# Design review: an antibody Fv against a SWIM-type domain

The binder covered a patch of loops on a SWIM-type domain-containing protein from Morganellaceae. There, a cysteine-bearing stretch with exposed backbone adjoined several acidic side chains, with a lysine at the edge.

Target sequence: MRVMKVYCPVCGEQATIRKIQMEGVDNIPHIYCSCNDFECGHTYMLTLTFSHTIQPSNLKSASNQPILPL

Starting Fv: VH: QVQLVQSGAEVKKPGSSVKVSCKVSGGSVRILYINWVRQAPGQGLEWMGRILPIRGVTNYAQKFQGRVTITADESTSTAYMELSSLRSEDTAVYYCARREIGEGLAIWGQGTMVTVSS VL: DIQMTQSPSSLSASVGDRVTITCQASQDVSDYLNWYQHKPGKAPNLLISDADDLVTGVPSRFSGSGSGTHFTFTISSLQPEDIATYYCQHSLSGYPWTFGQGTKLEIK

Here is the predicted structure of the unmutated complex.
């Protein structure tokens, strides 16, 4: 099984995830990372947020029902 | 669309030095390591070293330590590789190359032929 | 330093053949192993990153697998334009990067 990899945006070397914390009003993951290249020394934080739908859900909801004119 | 454009071919005598340039266009030379790789005739690819200009960091392959100097000039967006005390076995095509984040060396210069002859 | 050893050093195959090249690392490089195609007069061309990640735009007949010290590169159906020398290269942080010695691929 493939493990999520992170890379340093400054030097391009591999980085290590140090901590994952759900933060903010939207309770989204904050991923705290450090570059494995000690001479670069970069530490940084990533967030995971929804981007976009590729294929719409097959689930029906009130928003998917026909809307009758008033 | 980052591109790496290298200086032209050179002919050198043994014992001299060569300095090859690598201009970064469409991006910055400051971030992401610029790597140098060579290939002598009939030989494989050989990593020589790299530079990260924003941190002032250089790393060299042990084989070239003491003979190679890699530098960068941020004002011209150009990296340089200088190889001193040239010998005939240093005859090679010299490349600069850079990775994309999460990939191997995706972006290569066109190569610079350096010929060392008496 | 991590030594990369490819096998075979040269290979002759027919169009349509399945071609397999192996790469052995002298120590564990996890899956930080890349594959390149190199044709005379051109810069090397990155085909596969991190053992098995096909680079965008590279034909799907190319694939890679492996982790640790043993890696495999495969062309599922050889095409005439695949004539080249192929290199593996580790990109493990903290070590000087090294290439395998190369595998020269020719058409019969």
């Amino acid at each position: 099984m493939r493990v999520m990899k992170v890379y340093c945006p400054v030097c391009g070397e591999q980085a290590t995830i140090r901590k994952i914390q759900m933060e903010g009003v939207d309770n989204i993951p904050h991923i705290y990372c450090s570059c494995n290249d000690f001479e670069c020394g970069h530490t940084y934080m990533l967030t995971l947020t929804f981007s976009h739908t590729i294929q719409p859900s097959n689930l029906k909801s009130a928003s998917n029902q026909p809307i009758l004119p008033l | 669309q980052v591109q790496l454009v290298q200086s032209g071919a050179e002919v050198k005598k043994p014992g001299s030095s060569v300095k090859v340039s690598c201009k970064v266009s469409g991006g910055s030379v400051r971030i992401l390591y610029i790597n140098w790789v060579r290939q002598a005739p009939g030989q494989g690819l050989e990593w020589m070293g790299r530079i990260l200009p924003i941190r002032g960091v250089t790393n060299y392959a042990q084989k070239f330590q003491g003979r190679v100097t890699i530098t960068a000039d941020e004002s011209t967006s150009t990296a340089y590789m200088e190889l001193s005390s040239l010998r005939s076995e240093d005859t090679a095509v010299y490349y600069c190359a850079r990775r994309e984040i999460g990939e191997g060396l995706a972006i290569w210069g066109q190569g610079t032929m350096v010929t060392v002859s008496s | 330093d991590i030594q990369m050893t490819q096998s075979p050093s040269s290979l002759s195959a027919s169009v349509g053949d399945r071609v397999t090249i192996t790469c052995q690392a002298s120590q564990d490089v996890s899956d930080y192993l890349n594959w390149y195609q190199h044709k005379p007069g051109k810069a090397p061309n990155l085909l596969i990153s991190d053992a098995d990640d096909l680079v965008t735009g590279v034909p799907s007949r190319f694939s890679g697998s492996g982790s640790g010290t043993h890696f495999t590169f495969t062309i599922s159906s050889l095409q005439p334009e695949d004539i080249a020398t192929y290199y593996c290269q580790h990109s493990l942080s903290g070590y000087p990067w090294t290439f395998g010695q190369g595998t020269k691929l020719e058409i019969k």

Numbering is sequential along each chain and follows no antibody scheme. All structures and binding effects here came from computation, and none was measured.

At the start, heavy-chain CDR-H1 lay along target V10 and C11, CDR-H2 met target D37, E39 and C40, and CDR-H3 reached target Y7, P9, G12 and E13. The light chain mainly faced target R2, K5 and Q14. Each mutant was made from, and compared with, the parent sequence, meaning the best design up to that point.

## The rim around target E13

Our model estimated that heavy-chain L52T with R99S greatly diminished binding. Heavy-chain L52 had rested against target C11 and C40, while R99 had hydrogen-bonded to the target G12 backbone and formed a salt bridge with E13. Shorter, neutral side chains plausibly gave up that reach and charge, but the mutant could not be placed reliably.

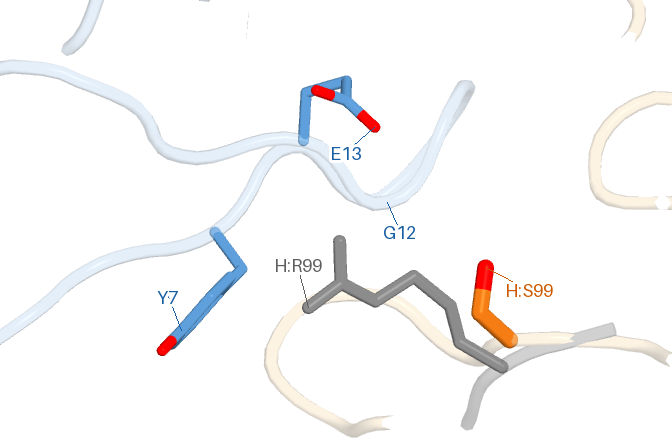
Heavy-chain R99S, overlaid on the parent's pose, with the old side chain gray, the new one orange and target Y7, G12 and E13 blue. Throughout, dashed lines are the polar contacts of just the one model drawn; the discussion ignores those that don't recur across predictions.

As for light-chain S91H with S93P, this CDR-L3 mutant was predicted to bind more tightly and became the parent sequence. Both serines had hydrogen-bonded to target Q14, and S93 also to E13. Now the histidine bonded to target E13 and the proline leaned on N36, while heavy-chain G102 gained a backbone hydrogen bond with target G12. The pair may have reseated the Fv, though neither swap can be credited alone.

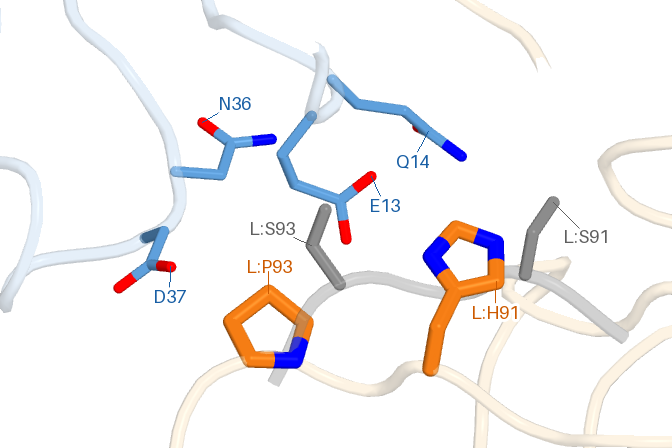
Light-chain S91H and S93P beside target E13, Q14, N36 and D37.

## The target's V10 loop and its flanks

Per the model, heavy-chain L32W with light-chain D50W, D53V and G94T probably lowered affinity sharply. In the parent, heavy-chain L32 had bonded to the target V10 backbone, while light-chain D50 and D53 had engaged target Q14 and K5, and G94 had grazed F38. No dependable complex emerged, so crowding and lost charge pairing were only possible explanations.

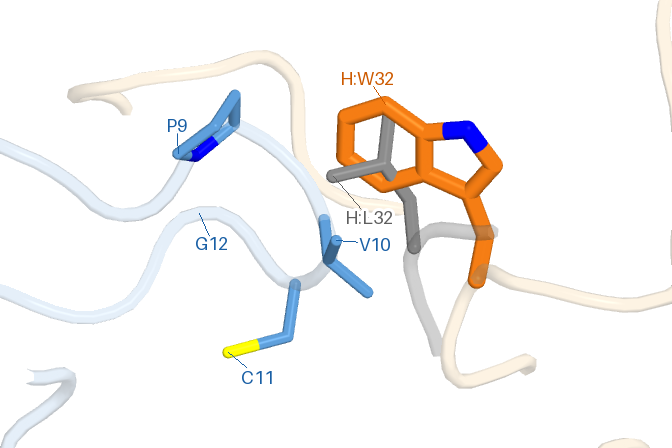
Heavy-chain L32W near target P9, V10, C11 and G12.

With heavy-chain G102F and light-chain D31T, Y32S and P93R in place, predicted binding was far weaker than the parent's. The glycine had bonded to the target G12 backbone, the aspartate to K5 and Q14, and the tyrosine and proline had both met N36. The binding geometry was too uncertain to show which change mattered.

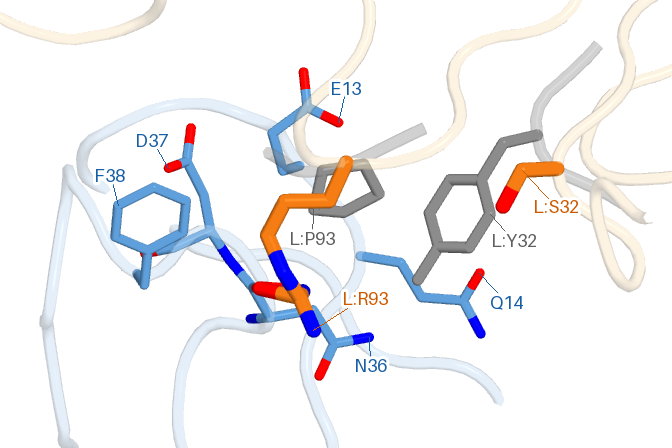
Light-chain P93R and Y32S with target E13, Q14, N36, D37 and F38.

Introducing heavy-chain L32T and light-chain D50K brought a steep decline in computed binding. The threonine still bonded to target V10 but lacked leucine's backbone-to-backbone pairing and C11 contact. The lysine lay against target Y7, replacing a hydrogen bond to Q14, and light-chain D53 lost its salt bridge to target K5. Positive charge may have been unwelcome near that lysine.

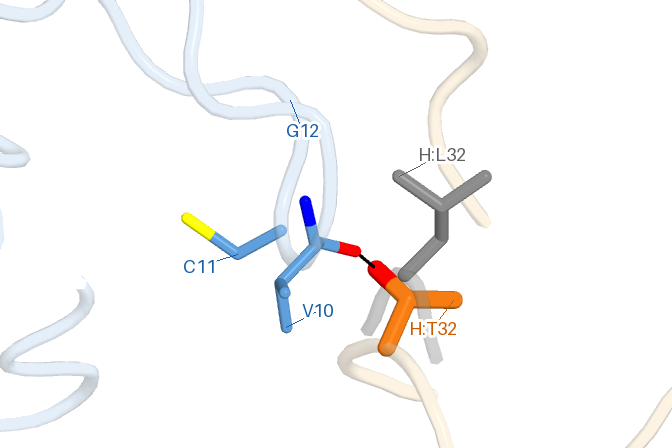
Heavy-chain L32T beside target V10, C11 and G12.

Our model estimated that heavy-chain I31Q and Y33L with light-chain D53M and P93V weakened binding greatly. The glutamine kept contact with target V10 and added a bond to the P9 backbone, and the valine spread from N36 to E13 and D37. However, heavy-chain Y33's hydrogen bond and R50's salt bridge to target D37 vanished, as did light-chain D53's pairing with target K5. Those polar losses likely outweighed the gains.

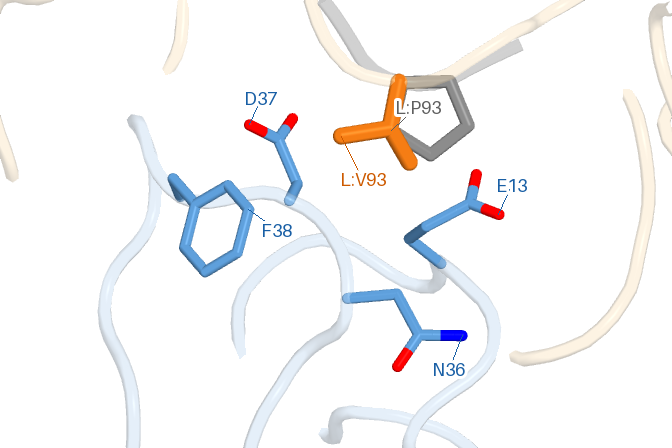
Light-chain P93V among target E13, N36, D37 and F38.

As for heavy-chain I101A with light-chain P93G, the mutant was predicted to bind much more loosely. The isoleucine had covered target Y7, P9 and G12, and the proline had met N36. Less nonpolar surface and a more flexible CDR-L3 were plausible causes, with no trustworthy structure to confirm them.

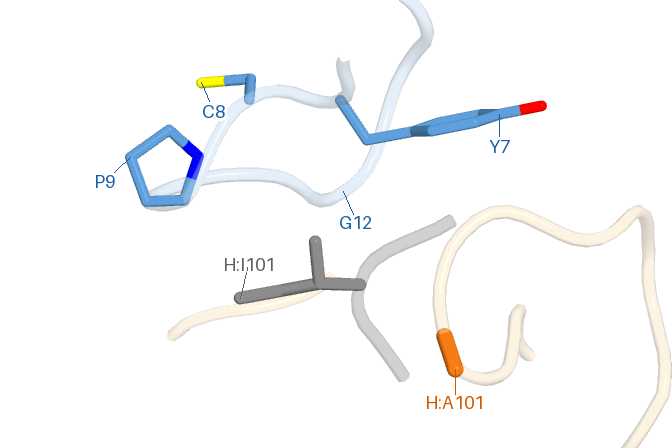
Heavy-chain I101A near target Y7, C8, P9 and G12.

## CDR-H1, CDR-H2 and the target's cysteines

Per the model, heavy-chain L32F with V57H probably lowered affinity. The phenylalanine kept the backbone bond to target V10 and spread across P9 through G12, while the histidine added a hydrogen bond to E39. Elsewhere, heavy-chain R50 lost its salt bridge to target D37, and heavy-chain I101 left target G12. Extra local contact apparently came at the neighbors' expense.

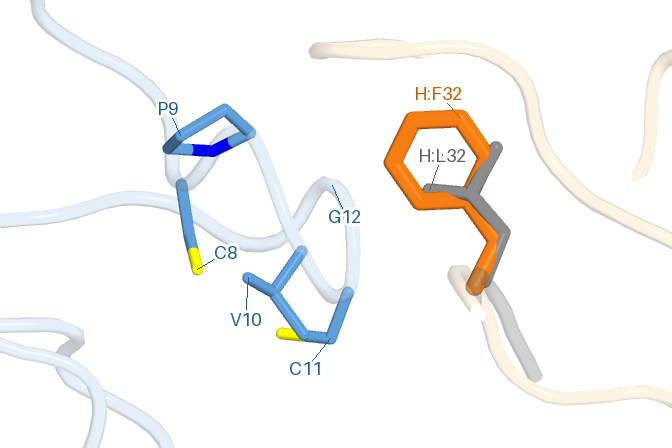
Heavy-chain L32F alongside target C8 through G12.

With heavy-chain L32G, I34S, R55Y and E103L in place, predicted binding was stronger, and all four swaps entered the parent sequence. The glycine lost leucine's contact with target C11 but preserved the V10 backbone bond. Where arginine had bonded to the target C40 backbone, tyrosine lay against C40 and H42 and hydrogen-bonded to H42. Heavy-chain S34 made no lasting contact, and L103 only brushed target G12. The aromatic contact offered a reasonable explanation, but it was not isolated.

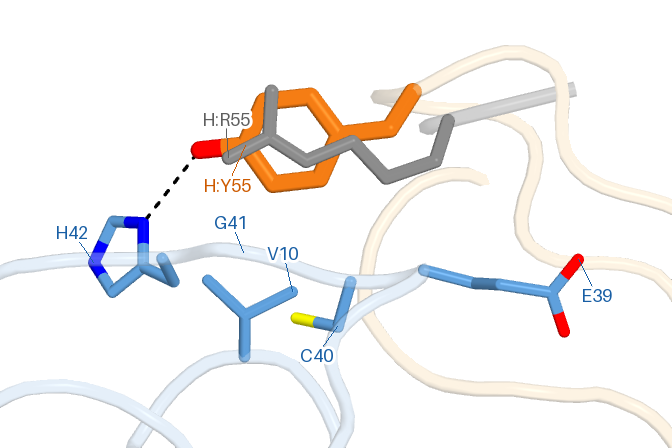
Heavy-chain R55Y with target V10, E39, C40 and H42.

## The target's acidic side chains and the H42 edge

Introducing heavy-chain G32L and Y55R with light-chain Y32R and P93A produced a large drop in modelled binding. The heavy-chain reversions restored their earlier contacts and gave up target H42. Light-chain R32 gained a salt bridge to target E13 but lost tyrosine's bond to N36, and the alanine met D37 where proline had met N36. Heavy-chain R50 also lost target D37, and the new ion pair evidently did not compensate.

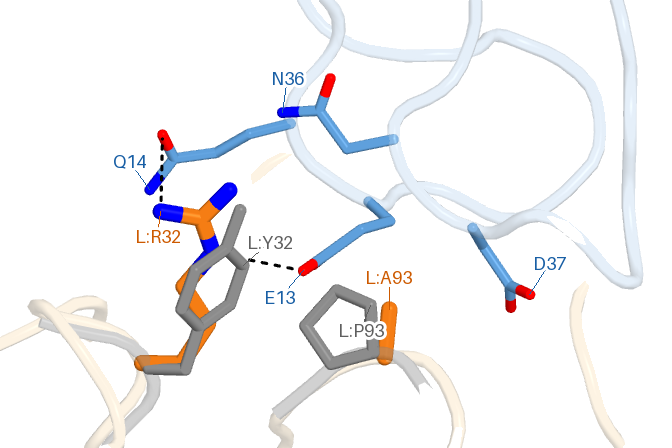
Light-chain Y32R and P93A beside target E13, Q14, N36 and D37.

Our model estimated that heavy-chain R50Y with V57N diminished binding severely. The tyrosine traded a salt bridge with target D37 for a hydrogen bond to E39, and the asparagine replaced valine's nonpolar contact with a bond to the E39 backbone. Heavy-chain Y55 and N59 lost their hydrogen bonds, and light-chain D31 its salt bridge. Neutral donors seemed poor substitutes for positive charge at this acidic patch.

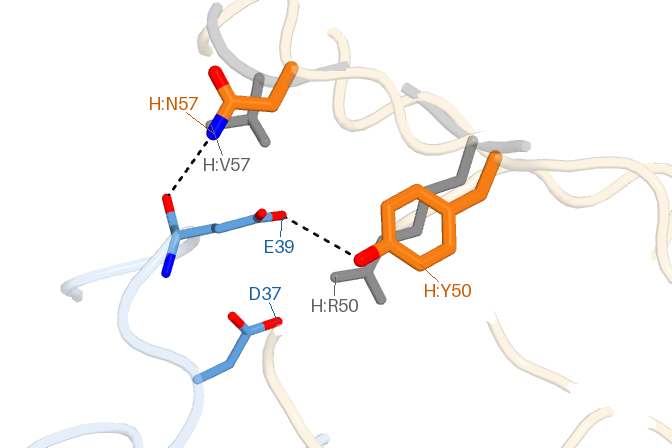
Heavy-chain R50Y and V57N with target D37 and E39.

As for heavy-chain Y55F with light-chain D31V, the prediction was much looser binding. The phenylalanine stayed against target C40 and H42 and reached V10, but had no hydroxyl to bond with H42. The valine gave up aspartate's salt bridge to target K5 and hydrogen bond to Q14. Polar contacts appeared important, although either swap could have been responsible.

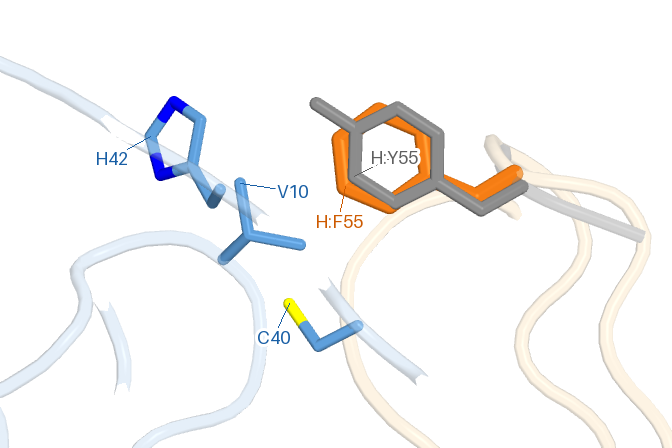
Heavy-chain Y55F near target V10, C40 and H42.

Per the model, light-chain Y32E with P93Y probably cut affinity heavily. The original tyrosine had covered target E13 and Q14 and bonded to N36. Glutamate instead put a negative charge beside target E13, suggesting repulsion. The new tyrosine extended proline's contact with target N36 to D37 and F38 without rescuing the mutant.

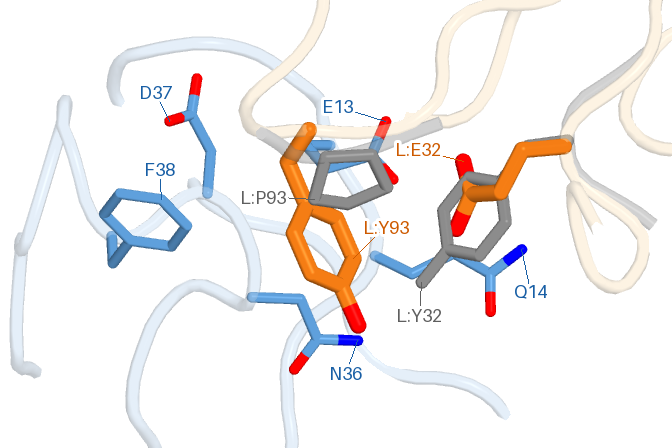
Light-chain P93Y and Y32E with target E13, Q14, N36, D37 and F38.

## The center of the interface, around target C11 and G12

With heavy-chain G32N, Y55R, I101A and G102P in place, computed binding was far weaker. The asparagine added contacts with target C11 and G12, but the arginine lost H42, and the alanine kept P9 while losing Y7. The backbone bond from heavy-chain position 102 to target G12 also disappeared, consistent with proline's constrained backbone and missing amide hydrogen.

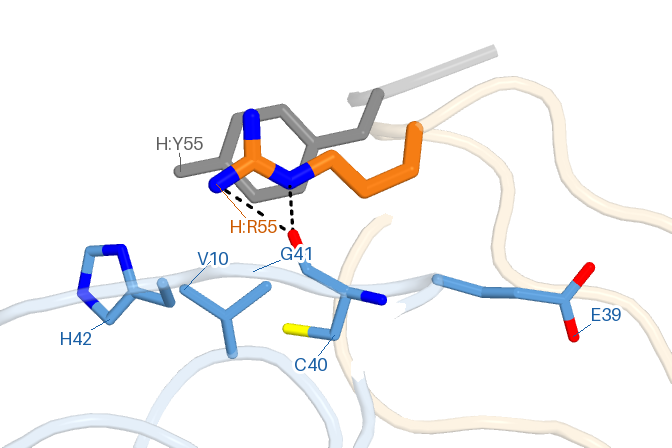
Heavy-chain Y55R beside target V10, E39, C40 and H42.

Introducing heavy-chain G32L and light-chain H91N gave a decline in predicted binding. The leucine kept the bond to target V10 and regained C11, while the asparagine bonded to E13 as histidine had. The contacts did not explain this result.

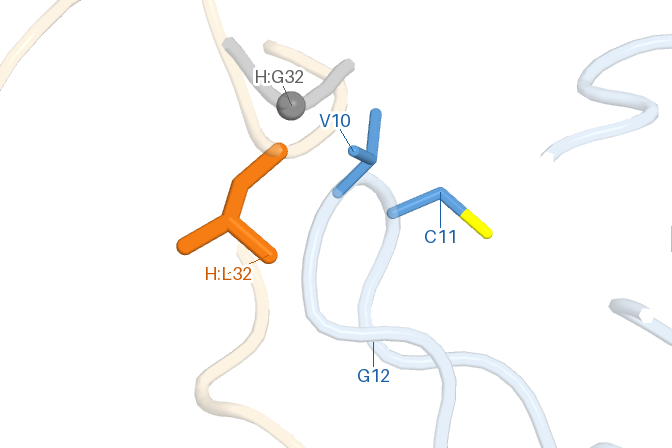
Heavy-chain G32L near target V10, C11 and G12.

Our model estimated that heavy-chain L52S, Y55G, N59R and R99N greatly reduced binding. The serine and glycine abandoned target C40 and H42, and the asparagine exchanged the E13 salt bridge for a bond to the C11 backbone. Heavy-chain R59 and R50 formed new salt bridges with target E39, which apparently could not offset those losses.

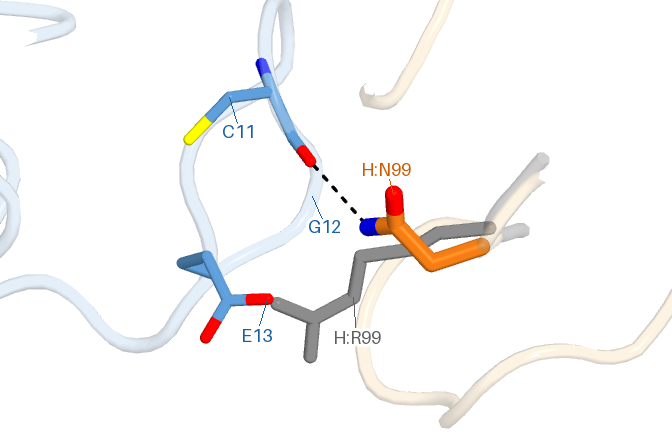
Heavy-chain R99N with target C11, G12 and E13.

## The whole interface

The best design carried heavy-chain L32G, I34S, R55Y and E103L with light-chain S91H and S93P. Its predicted binding was far better than the starting Fv's, with moderate confidence in the modelled interface.

Final Fv: VH: QVQLVQSGAEVKKPGSSVKVSCKVSGGSVRIGYSNWVRQAPGQGLEWMGRILPIYGVTNYAQKFQGRVTITADESTSTAYMELSSLRSEDTAVYYCARREIGLGLAIWGQGTMVTVSS VL: DIQMTQSPSSLSASVGDRVTITCQASQDVSDYLNWYQHKPGKAPNLLISDADDLVTGVPSRFSGSGSGTHFTFTISSLQPEDIATYYCQHHLPGYPWTFGQGTKLEIK

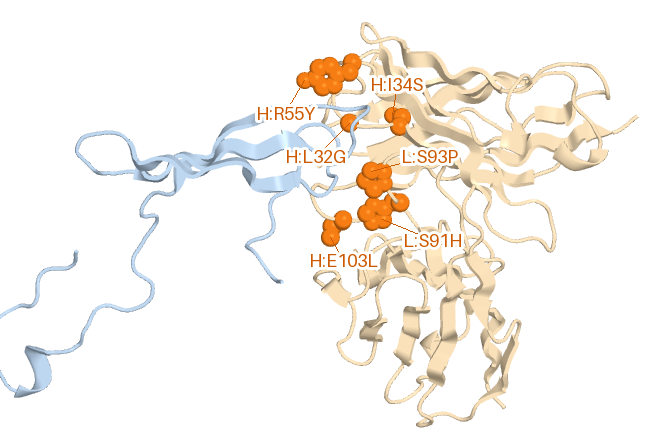
The final complex, with the target pale blue, the binder pale orange and side chains that differ from the start as orange spheres.

Because swaps always came in groups, preferences at single positions remained inferences. On the heavy chain, the predictions favored glycines at 32 and 102 for backbone bonds to target V10 and G12, with nonpolar I31, L52 and I101 covering target V10, C40, Y7 and P9. They also favored heavy-chain tyrosines at 33 and 55, bonding to target D37 and H42, and arginines at 50 and 99, pairing with target D37 and E13.

On the light chain, they favored aspartates at 31 and 53 for target K5, and Y32, H91 and P93 around target E13 and N36. They disfavored mutants that added negative charge beside target E13, put bulky rings at heavy-chain 32, trimmed the nonpolar cover, or gave up the bonds to target K5, D37 and H42 for broader contact elsewhere.